Changes to a minibinder against an SseB N-terminal domain protein

A helix-borne tryptophan is the most distinctive residue of this site on the SseB protein N-terminal domain-containing protein from Actinomycetes. Binding was never measured; every structure and effect described here was computed.

Target: MEEATVTDVLAEAVRTDPSTANQEKLWAATFALERWWFVQRGGPENPQPFVGVHSDKPFLMAFTSAQRAREFAVANGLAGADDEVGVLALTPAGVVAQAPVWLQQGIAAITFDHGTSGFFAPLGNLPAIRSHVLGPA

Starting binder, 92 residues: MKRKEKLELEVNGKKYPVEFILVVDKFPQKNEDNIEGYVKVGKIKGNALYLDGEVFFEFLKPVSEELEEKLKEKFKEILKKYKEEIKEVLNQ

Each step altered the template, meaning the best design up to that point, and was compared with it. All changes were in the binder.

1. F27T+E58N. Binder loop residue F27 lay against target Q23, E24, W27, I129, H132 and V133. E58, on strand 5, hydrogen-bonded to target H54 and H114. The modeled complex suggested that the pair greatly loosened binding, and the template was kept. T27 had no lasting contact, and N58 bonded to the target's G118 backbone instead of the histidines. Either loss could have been costly.

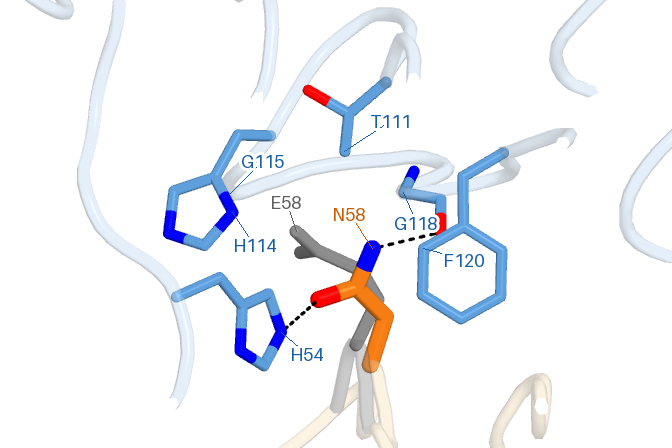
E58N, with the old side chain gray, the new one orange, and target residues including H54, H114 and G118 blue. Dashes in these pictures mark polar contacts in a single prediction; the text follows the consensus of the predictions, so the two can differ.

2. K45R+F56Y. K45, on strand 4, formed a salt bridge with target E12, while F56, on strand 5, rested on target H54, S55, K57 and F59. For the binder carrying both, predicted association was about on par with the template, which stayed. R45 kept the bridge and added a hydrogen bond to target T16, and Y56 covered the same surface. Retaining the charge and the ring probably explained the tolerance.

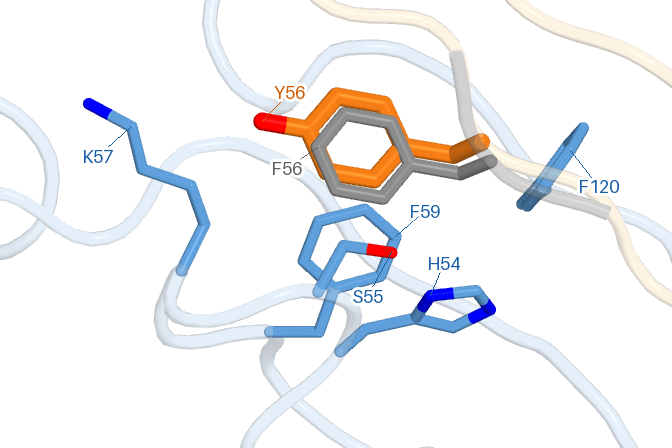
F56Y beside target H54, S55, K57 and F59.

3. L49K. L49, on strand 4, sat against target F120 and P122. Per the model, the change probably impaired recognition, and it was dropped. K49 touched the same residues, but a charged amine likely suited this nonpolar surface poorly. Binder N47 also traded its hydrogen bond with target R15 for bonds to the target backbone.

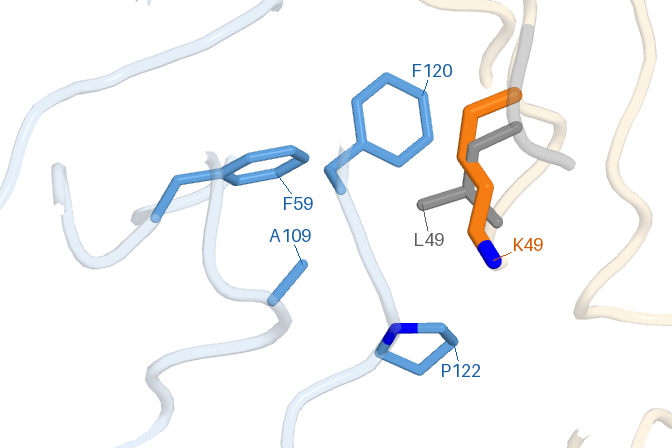
L49K with target F120 and P122.

4. L49R+L60A. L49 covered target F120 and P122, and loop residue L60 leaned on target R15 and S117. Owing to these changes, the complex was predicted to weaken sharply, so neither was kept. R49 again put a charge on the nonpolar patch, while A60 only grazed target T116. Lost packing at 60 may have compounded the mismatch at 49.

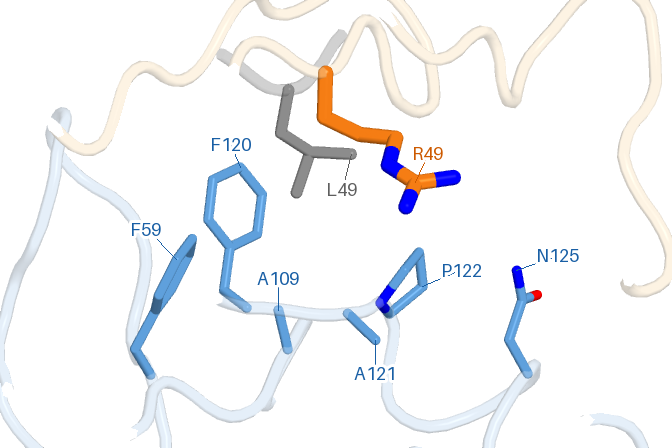
L49R near target F120, A121 and P122.

5. L49N. This again replaced the leucine over target F120 and P122. In this variant, the modeled interaction was weakened, and the template stood. N49 reached F120 but not P122. Since a neutral amide also fared poorly, the problem at 49 was probably lost hydrophobic character and not charge alone.

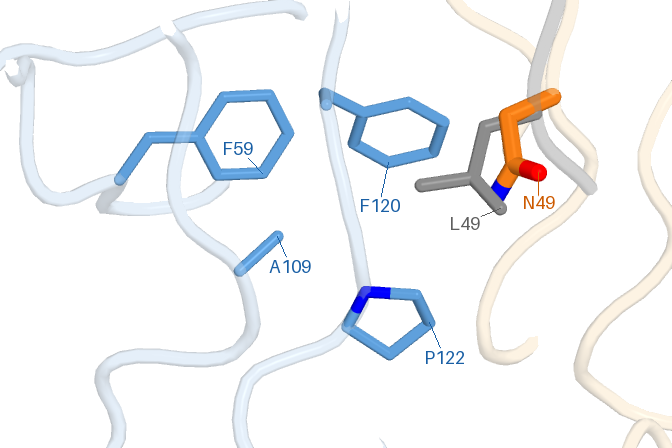
L49N with target F59, F120 and P122.

6. K30Q+E54D. Loop residue K30 had no consistent target contact, and binder E54, on strand 5, lay against target K57. The pair was predicted to make the design bind better, and it became the template. Q30 settled against target N125, and D54 formed a salt bridge with K57. The shorter acid may have placed its charge better, though neither change was tried alone.

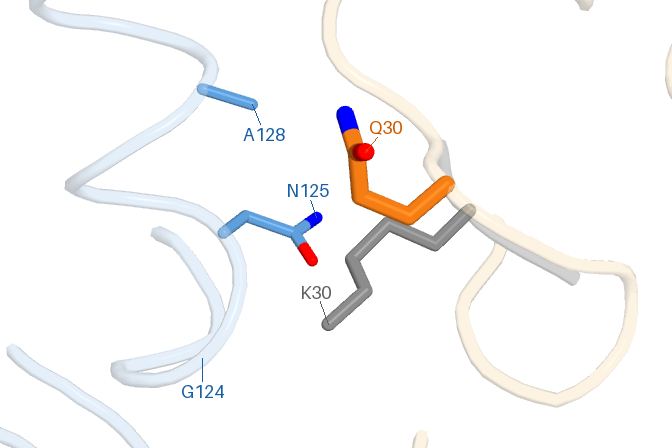
K30Q near target G124, N125 and A128.

7. L51K. L51, on strand 4, touched target A108 and P122. The modeled complex suggested that lysine loosened binding, and leucine stayed. K51 kept both contacts, but alanine and proline side chains offer a charge no partner, which likely made this another poor match.

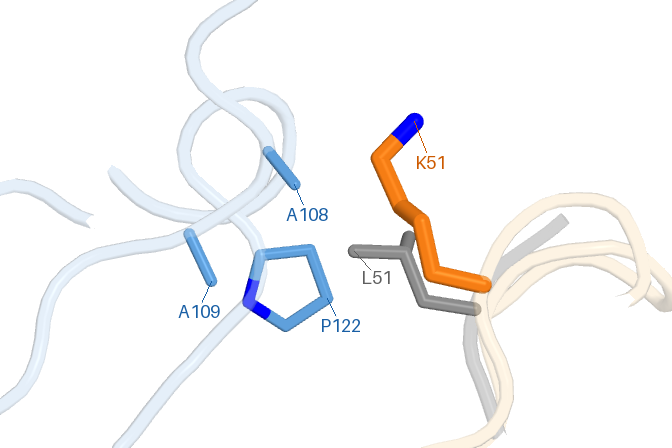
L51K beside target A108, A109 and P122.

8. Q30F+E58Q. Q30 rested on target N125, while E58 hydrogen-bonded to target H114 and lay against F120. For the binder carrying the pair, association was strongly disfavored in the prediction, and both were discarded. F30 contacted target Q23 instead of N125. Q58 kept the H114 bond but lacked the negative charge. Either the relocated contact or the neutralized acid could have contributed.

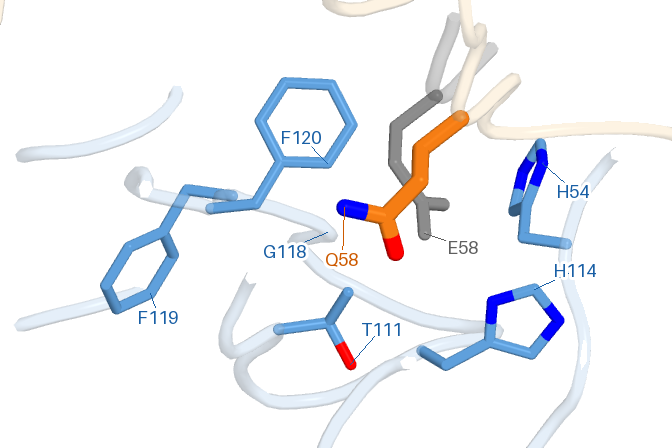
E58Q among target T111, H114, G118 and F120.

9. F27L+L49Y. F27 spanned the helical patch around target W27, and L49 covered target F120 and P122. Per the model, the pair probably impaired recognition severely, leaving the template in place. L27 touched only target T20, suggesting that leucine could not stand in for the ring. Y49 hydrogen-bonded to the F120 backbone but lost P122, so both positions gave up nonpolar contact.

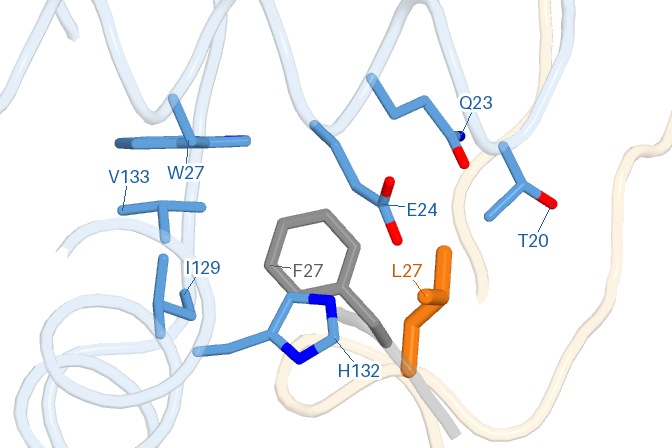
F27L with target T20, W27, I129 and H132.

10. E58Q. The glutamate bonded to target H114 was now changed alone. Owing to this change, the complex was expected to weaken, and E58 was retained. Q58 still bonded to H114 and touched target F120, so the carboxylate itself probably mattered, perhaps as a better partner for histidine. The larger drop in step 8 implied that Q30F had added a cost there.

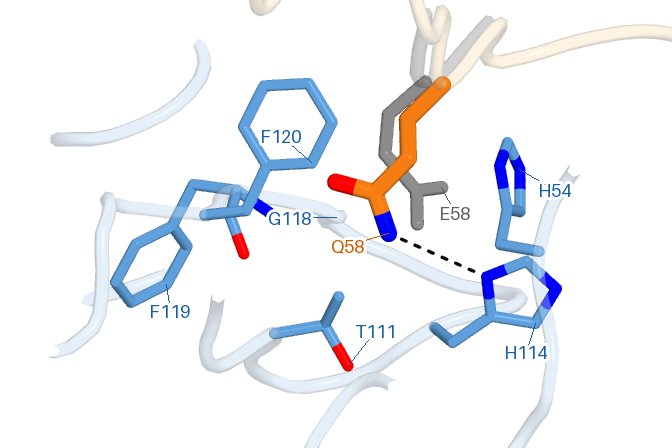
E58Q near target H54, H114 and F120.

11. F56L+E58T. F56 lay across target H54, S55, K57 and F59, and E58 engaged target H114. In this variant, the predicted interaction was greatly weakened, and it was set aside. L56 kept only H54 and K57, while T58 bonded to the target's G118 backbone in place of H114. Losing both the ring and the acid plausibly undermined strand 5's hold.

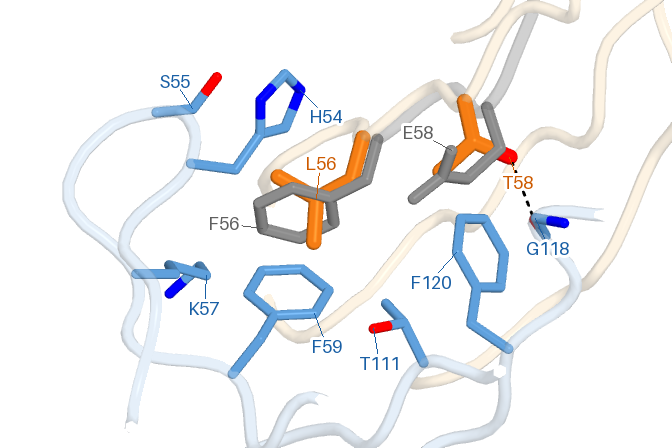
F56L and E58T with target H54, K57, F59 and G118.

12. L60M. L60, in the loop after strand 5, leaned on target R15. Methionine was predicted to make the design bind better, and it entered the template. M60 touched the same residue, so the contacts did not explain the gain. Its flexible chain may simply have fitted the arginine more closely.

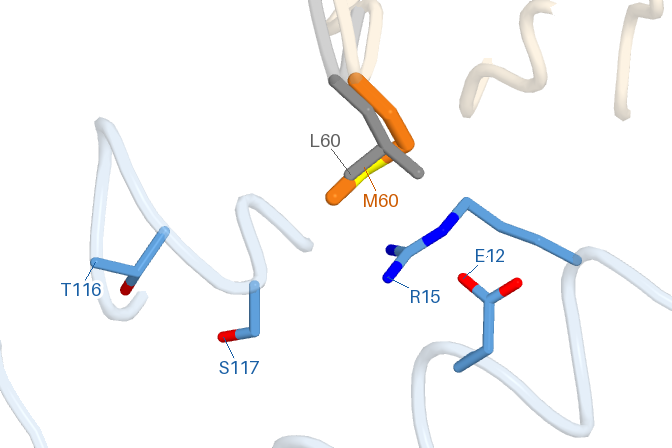
L60M near target R15, T116 and S117.

13. D25R. Loop residue D25 hydrogen-bonded to target T20. The modeled complex suggested that the change loosened binding, and it was not adopted. R25 bonded to target T20, Q23 and the P18 backbone, but binder K2 lost its own bond to that backbone and V23 left target S19. The long side chain may have gained contacts at its neighbors' expense.

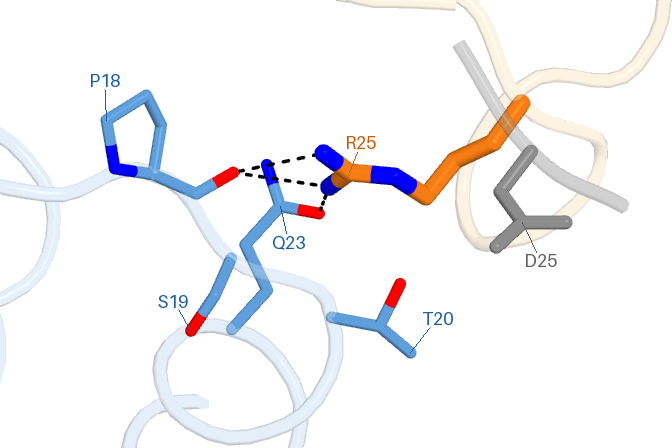
D25R with target P18, S19, T20 and Q23.

14. F27A+F57L. F27 occupied the patch around target W27, and binder F57, on strand 5, hydrogen-bonded to target H54 through its backbone. For the binder carrying both, modeled association was disfavored, and the template was unchanged. L57 kept the backbone bond, whereas A27 made no stable contact, making the missing ring the likelier cause. New contacts from binder Q29 to target N125 and I129 may have cushioned the loss.

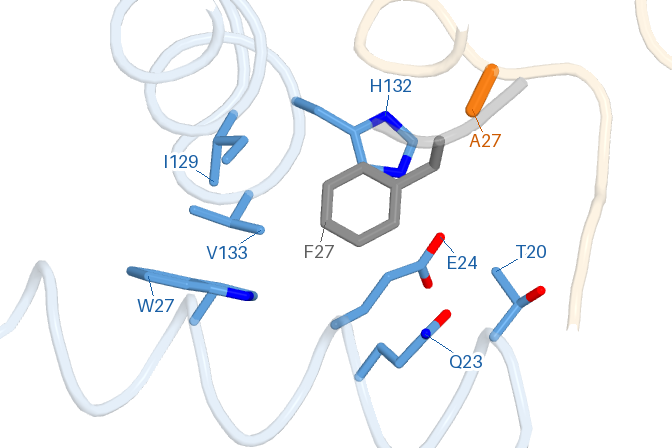
F27A facing target W27, I129, H132 and V133.

15. I21T+E36Q. I21, on strand 2, touched target P18, while E36, on strand 3, only brushed target Q23, F120, A121 and P122. Per the model, the pair probably enhanced recognition, and it became the template. T21 still touched P18, and Q36 hydrogen-bonded to the F120 backbone. An amide can donate such a bond where a carboxylate cannot, a plausible but unisolated source of the gain. Binder Q29 also engaged target N125 and A128 as Q30 left N125.

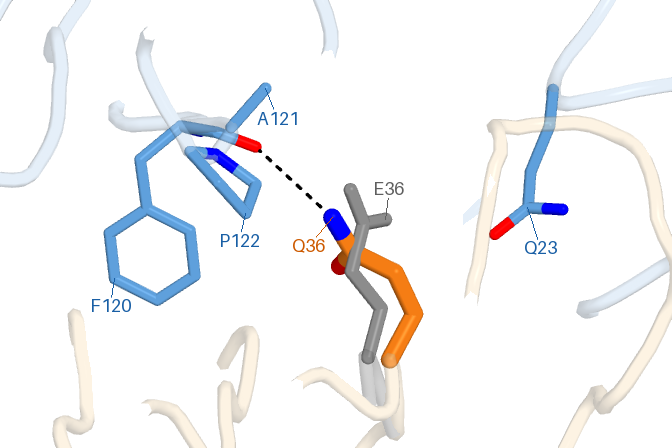
E36Q beside target Q23, F120, A121 and P122.

16. D25R+N31E. D25 bonded to target T20, and loop residue N31 had no regular partner. Owing to the pair, the complex was predicted to weaken greatly, and neither change was kept. R25 formed a salt bridge with target E24, and E31 scarcely reached target G124 and N125. Binder F27 lost target Q23, E24 and W27, so arginine may again have disturbed a neighbor, though N31E could have contributed.

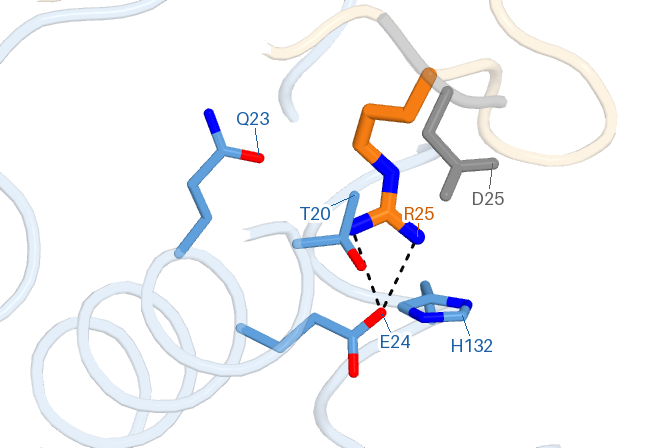
D25R with target T20, Q23, E24 and H132.

The best design came from step 15 and carried I21T+K30Q+E36Q+E54D+L60M. It was predicted to bind far better than the starting binder, with a confidently modeled interface.

Final binder: MKRKEKLELEVNGKKYPVEFTLVVDKFPQQNEDNIQGYVKVGKIKGNALYLDGDVFFEFMKPVSEELEEKLKEKFKEILKKYKEEIKEVLNQ

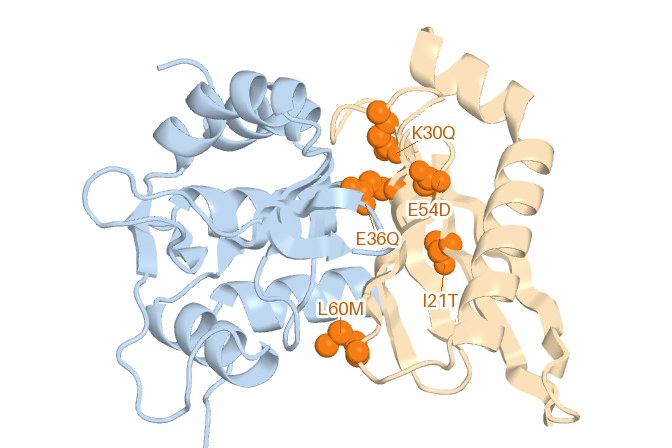
The final complex, with the target pale blue, the binder pale orange, and side chains differing from the start as orange spheres.

For this target, the predictions favored a binder with phenylalanine at 27 against the helical patch of W27, I129, H132 and V133, and an aromatic ring at 56 over target H54 and F59. The evidence for both came from paired changes. Single changes supported leucines at 49 and 51 over target F120, P122 and A108, glutamate at 58 beside target H114, and methionine at 60 against target R15.

Among the other polar contacts, the favored design had a positive residue at 45 for target E12, aspartate at 25 for target T20, aspartate at 54 for target K57, and glutamine at 36 for the target's F120 backbone. The last two improved the prediction only as members of pairs. The models argued against polar or charged side chains at 49, lysine at 51, smaller residues at 27 or 56, loss of the acid at 58, and arginine at 25, whose extra polar contacts came with weaker predicted binding.